Q: The target is the UPAR/Ly6 domain of mouse phospholipase A2 inhibitor and Ly6/PLAUR domain-containing protein.

Target sequence: LTCEVCKGSGHTCSGKMKTCEDGKDACVVLVSESSTKGRKSVNTFKACMKYKDCYSGFVSTTMTPSDYMVSNAHCCQSDGCNSGSVPPPLN

Starting nanobody, numbered sequentially along the chain: QLQLVESGGGLVQAGGSMRLSCAASGFTGIYFMGWHRQAPGKQRELVAKILMVMPLYDDSVKGRFTISRDNTKNTVYLQMNSLKVEDTAVYYCAAGVLHNGRLIMYWGQGTQVTVSS

Predicted complex (target, then binder):
């Protein structure tokens, strides 16, 4: 299995295709928006991982109006399947 | 029974290093694990978390602290280097767990980290 691997600020990132290590049978693309004390950050991450540990879908939690985390992710099991982006978790 | 158990805290001199561990037992569906801290008279604040495989850090610890996770043991680690007196706090392990598409937070009992000058 071959996946795109990258980490970046913002709603997308680009990186090289990597052959996954033994036991990693999925690709992931994850976009997360977090706020801590009103300071927002958005990060995108693409990697190989175990499919059983990978959650596809939108997740949100709000602790206070100024502390929250929202994310969207796509898990897939074909070569290069994580090369695109997912919709942003907010807006 | 669901448990988060922290270990590794204690006393260290400024400039020193310390490693915290948190083992999760009885959980299914852990979406993220992380560390928060609370100094006396202050609010509990995020230190670092690992969201599936993506680490995220508070700006105050970037470059000094490293979070890692061993999914085979459901254990998260926090390596703390270049410790400062202002890092003194109770450090709490946290886990975000998915229940029917909703994220529920679970907390450990906390471990004291004291950095002396």
């Amino acid at each position: 299995l071959t996946c795109e691997v990258c980490k970046g600020s913002g709603h997308t990132c680009s990186g090289k295709m990597k052959t996954c290590e033994d036991g990693k049978d999925a690709c992931v693309v994850l976009v997360s928006e977090s706020s801590t004390k009103g300071r927002k950050s958005v990060n995108t991450f693409k990697a190989c991982m175990k499919y059983k540990d990978c959650y596809s879908g939108f997740v949100s939690t709000t602790m206070t109006p100024s502390d929250y985390m929202v994310s969207n992710a796509h898990c897939c099991q074909s070569d290069g399947c994580n090369s695109g982006s997912v919709p942003p978790p907010l807006n | 029974q669901l448990q988060l158990v922290e270990s590794g805290g204690g006393l260290v001199q400024a400039g020193g290093s310390m490693r915290l561990s948190c083992a999760a037992s009885g959980f299914t569906g852990i979406y993220f694990m992380g560390w928060h801290r609370q100094a006396p008279g202050k609010q509990r604040e995020l230190v670092a978390k690992i969201l599936m495989v993506m680490p995220l850090y508070d700006d105050s610890v970037k470059g000094r602290f490293t979070i890692s996770r061993d999914n085979t043991k459901n254990t998260v680690y926090l390596q703390m280097n270049s410790l400062k007196v202002e890092d003194t706090a109770v450090y709490y392990c946290a886990a975000g767990v998915l229940h029917n598409g909703r994220l529920i937070m679970y907390w450990g009992q906390g471990t004291q980290v004291t950095v002396s000058s």

A: Every structure and outcome here is a computational prediction, not a measurement.

Q: The binder's V53, in CDR2, rests against target F45 and M49. What does V53W do?

A: This variant is predicted to bind more weakly, so the starting design remains the template. The tryptophan cannot be placed reliably, which leaves its contacts unknown. Its double ring may be too bulky for this spot.

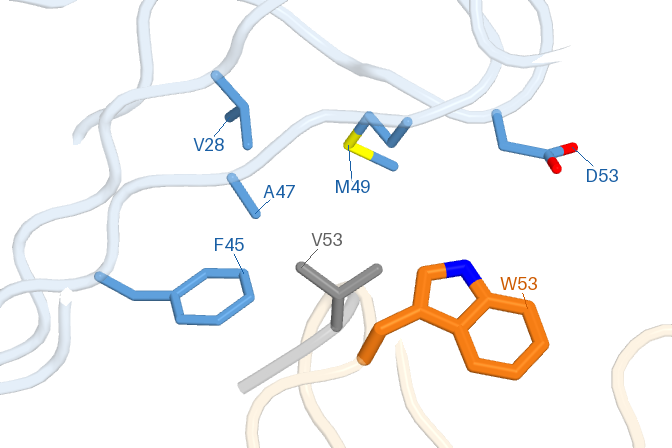
V53W, with the old side chain in gray, the new one in orange, and target residues including F45 and M49 in blue. The close-ups each come from a single predicted structure, whose polar contacts are dashed; some don't hold up in repeat predictions, and the text doesn't count them.

Q: What about V53L together with Y31F? In CDR1, Y31 touches target Y55, V59 and M69 and hydrogen-bonds to S71.

A: Predicted binding is essentially unchanged, and neither swap is kept. Both new side chains retain their hydrophobic partners, but the bond to S71 is gone. Binder D58 gains a salt bridge to target K37 while CDR2 loses some packing, so gains and losses may cancel.

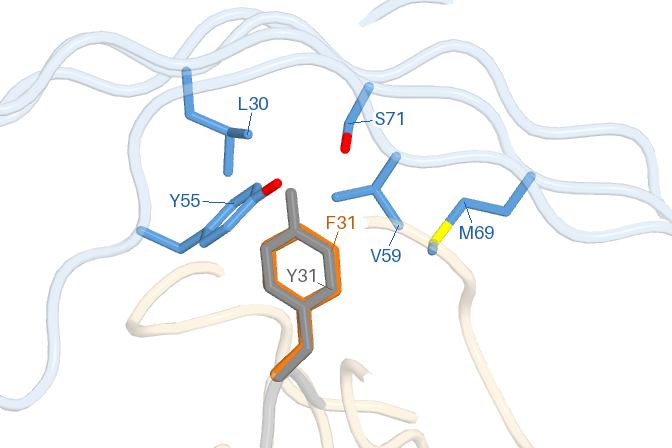
Y31F beside target L30, Y55, V59, M69 and S71.

Q: Binder I30 has no stable contact with the target. How does I30T fare with V53G, which removes the side chain facing target F45 and M49?

A: The pair is predicted to be neutral, and the template stays. G53 only grazes F45, which suggests that the valine's packing contributes little, though the second swap could mask a cost.

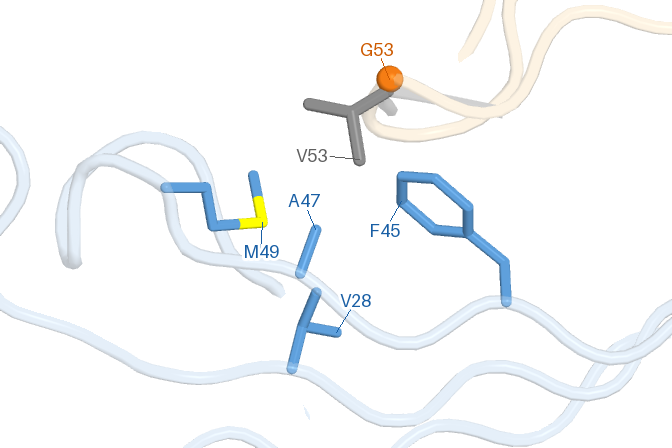
V53G near target V28, F45, A47 and M49.

Q: And I30T with L56T? The binder's L56, in CDR2, lies against target N43.

A: Predicted affinity is higher, and this becomes the template. Neither threonine holds a lasting contact, while binder F32 shifts from target M69 to M63. The contacts offer no clear explanation, and neither swap can take the credit alone.

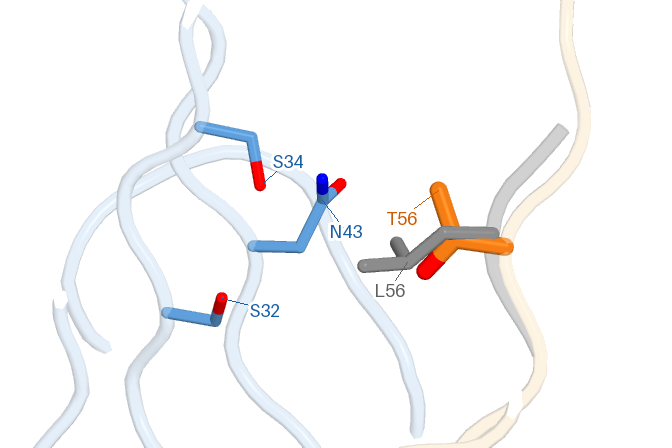
L56T with target S32, S34 and N43.

Q: Binder F32 now meets target M63, and L98 in CDR3 meets target Y55 and V59. What happens with F32Y and L98P?

A: The variant is predicted to bind more tightly, so both swaps carry forward. Y32 and P98 keep the same partners, and binder L103 now reaches target M69. Proline might steady CDR3 in a useful shape, but its effect cannot be separated from the tyrosine's.

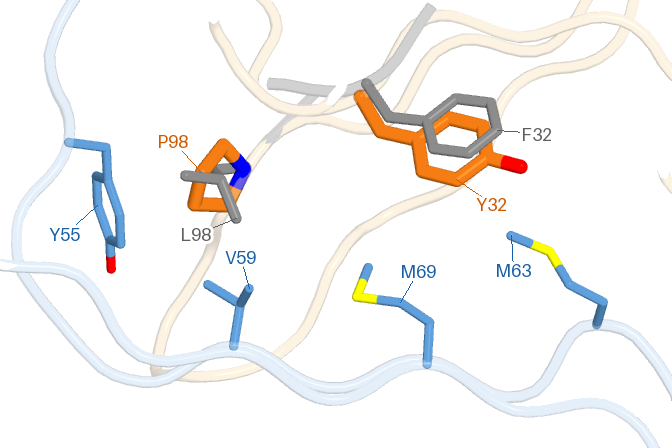
L98P and F32Y among target Y55, V59, M63 and M69.

Q: Also in CDR3, H99 makes no consistent contact and M105 touches target M63. How do H99E and M105F do?

A: They are disfavored by the calculation and are dropped. F105 touches target T61 as well as M63, while E99 finds no regular partner. Despite new polar contacts elsewhere, binder K49 loses its hydrogen bond to target S34, and some packing on target M49 and M69 goes. Those losses may outweigh the gains.

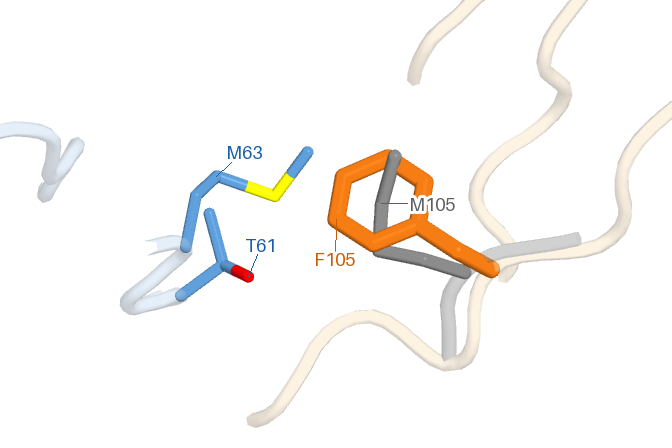
M105F next to target T61 and M63.

Q: What does V53G do alone, taking the valine away from target F45 and M49?

A: It is predicted to be neutral, so the template keeps valine. Glycine again just brushes F45, and binder M54 trades target L30 for K7 and N43. That neighbor may be compensating for the missing side chain.

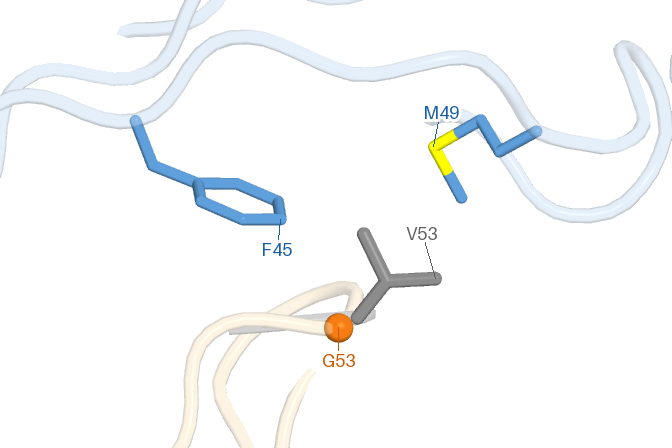
V53G facing target F45 and M49.

Q: L103 in CDR3 contacts target V59, T61 and M69, and its backbone hydrogen-bonds to that of S60. What about L103I?

A: Predicted binding is reduced, and leucine stays. Isoleucine preserves the backbone bond and the contacts with V59 and T61, but misses M69. It branches closer to the backbone, so its shape probably suits this stretch of target strands less well, despite being equally large.

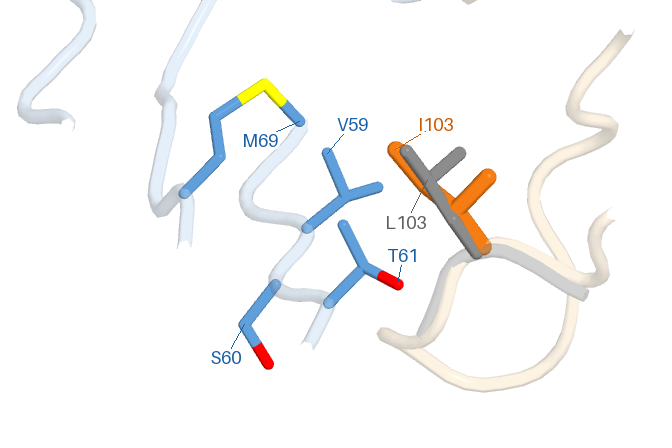
L103I against target V59, S60, T61 and M69.

Q: Suppose M105F comes with G29N. Binder M105 sits against target M63, and G29 in CDR1 has no settled contact.

A: Predicted affinity is about the same, and the template is retained. F105 again spans target T61 and M63, and N29 engages nothing consistently. This hints that H99E contributed to the earlier decline. Binder L103 also loses target M69 here, so that loss alone probably does not explain the L103I result.

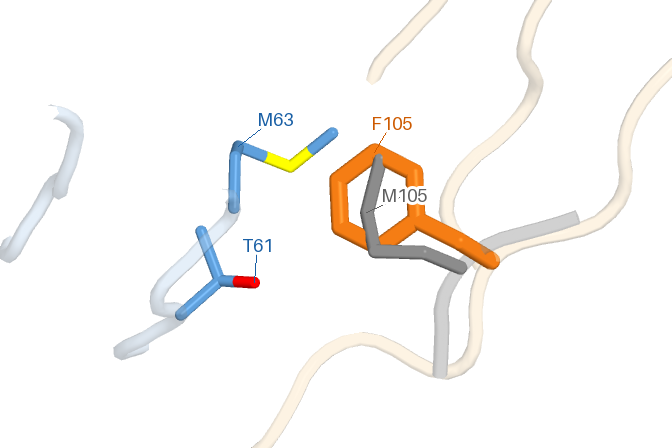
M105F alongside target T61 and M63.

Q: What of V53L with T56L? Binder V53 touches target F45 and M49, while T56 lacks a stable partner.

A: The pair is slightly favored by the calculation and forms the new template. L53 keeps both contacts, and the restored L56 joins binder M54 against target N43. Somewhat fuller CDR2 packing could account for the small gain, though neither swap is isolated.

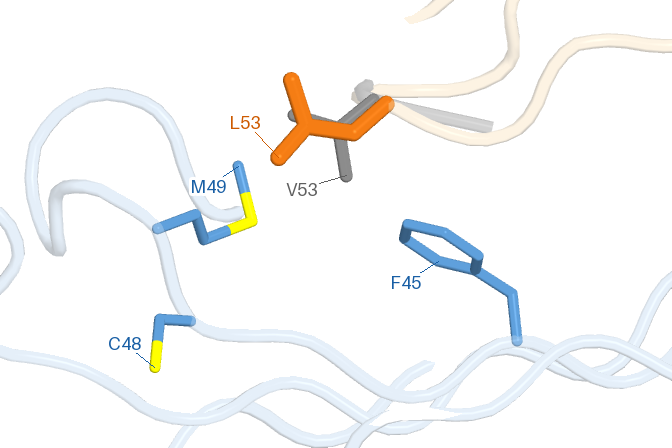
V53L by target F45, C48 and M49.

Q: Binder Y31 now contacts target Y55 and V59 and hydrogen-bonds to S71, while R102 in CDR3 only skims target V59 and S60. What do Y31H and R102N do?

A: Predicted affinity is lower, so both are set aside. H31 keeps V59 and the bond to S71 but loses Y55, as does binder M52. N102 is as peripheral as the arginine. A smaller, more polar ring may cover this hydrophobic patch poorly, although R102N could also contribute.

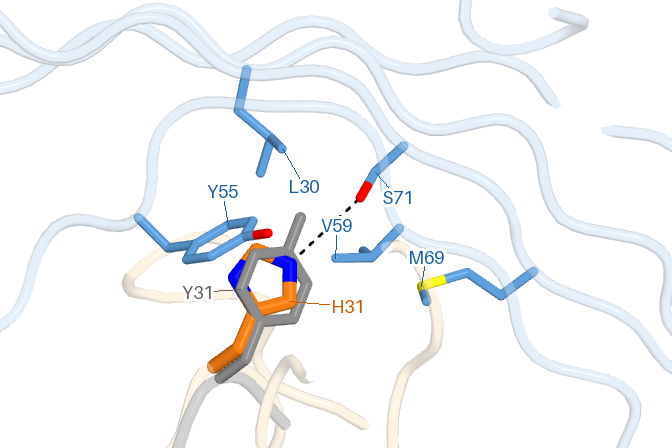
Y31H amid target L30, Y55, V59, M69 and S71.

Q: And Y31F alone, which removes the hydroxyl that bonds to target S71?

A: It is predicted to be beneficial and enters the template. F31 nestles against target L30, M69 and S71 as well as Y55 and V59. The ring plausibly settles better into this largely nonpolar patch without its hydroxyl. The same swap was neutral alongside V53L in the starting design, so the benefit seems to depend on the surrounding sequence.

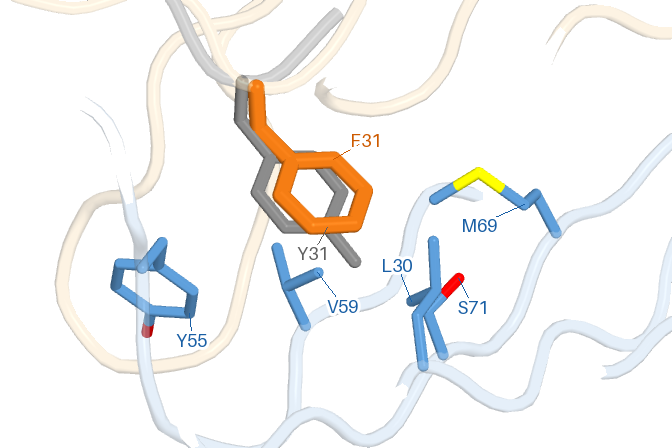
Y31F with target L30, Y55, V59, M69 and S71.

Q: M52 in CDR2 lies among target L30, M49, C54 and Y55. How does M52F fare?

A: The variant is predicted to bind more weakly, and methionine stays. F52 keeps those partners and adds target V28, but binder F31, L53 and M54 lose target Y55, M49 and L30, respectively. The rigid ring may displace neighbors that a flexible methionine accommodates.

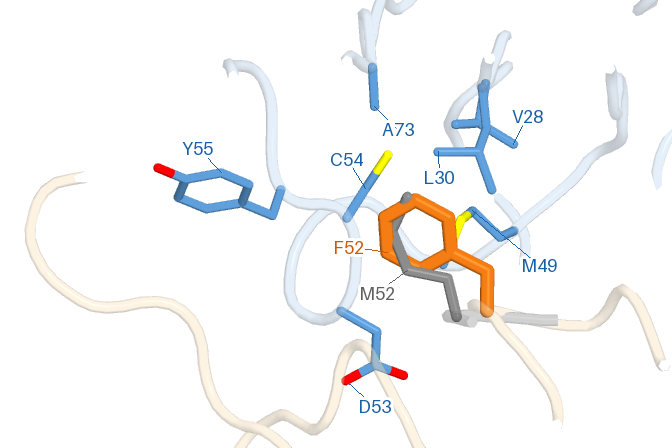
M52F among target residues including V28, L30, M49, C54 and Y55.

Q: G101 in CDR3 makes a backbone-to-backbone hydrogen bond with target S60. What does G101V change?

A: Predicted binding is effectively unchanged, so glycine remains. The bond survives, with only minor packing shifts elsewhere. Valine is probably tolerated because this interaction runs through the main chain.

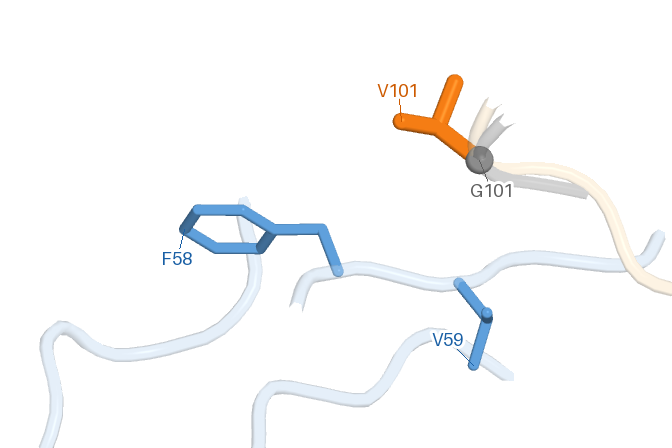
G101V near target F58 and V59.

Q: Which design ranks highest overall?

A: It is the template carrying I30T, Y31F, F32Y, V53L and L98P, with position 56 back to leucine. It is predicted to bind far more tightly than the start, and its interface is modelled with confidence.

Final sequence: QLQLVESGGGLVQAGGSMRLSCAASGFTGTFYMGWHRQAPGKQRELVAKILMLMPLYDDSVKGRFTISRDNTKNTVYLQMNSLKVEDTAVYYCAAGVPHNGRLIMYWGQGTQVTVSS

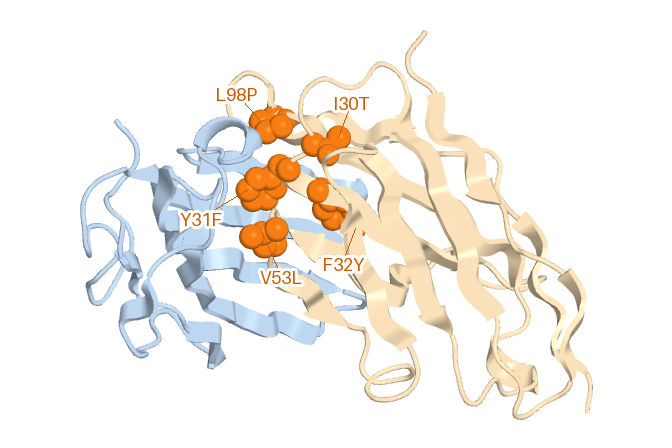
The final complex, with the target in pale blue, the binder in pale orange, and side chains that differ from the start as orange spheres.

Q: What does this target want from a binder?

A: The predictions favor well-fitted hydrophobic side chains over its strands and the loop containing Y55. In the final binder, that means phenylalanine at 31 against target L30, Y55, V59 and M69, flexible methionine at 52, and leucine at 103 against target V59, T61 and M69. Binder L53, M54 and L56 cover target N43, F45 and M49, although position 53 also tolerates glycine. Binder Y32 and P98 are favored as a pair.

Polar contacts accompany this packing in the model. The backbones of binder 101 and 103 pair with target S60, and binder E45, K49 and N71 engage target K37, S34 and D53, respectively, though no variant tests those three side chains.

The predictions argue against tryptophan at binder position 53, phenylalanine at 52 and isoleucine at 103, and against the pairs Y31H with R102N and H99E with M105F. They favor side chains that fit with their neighbors over larger ones that merely touch more of the target.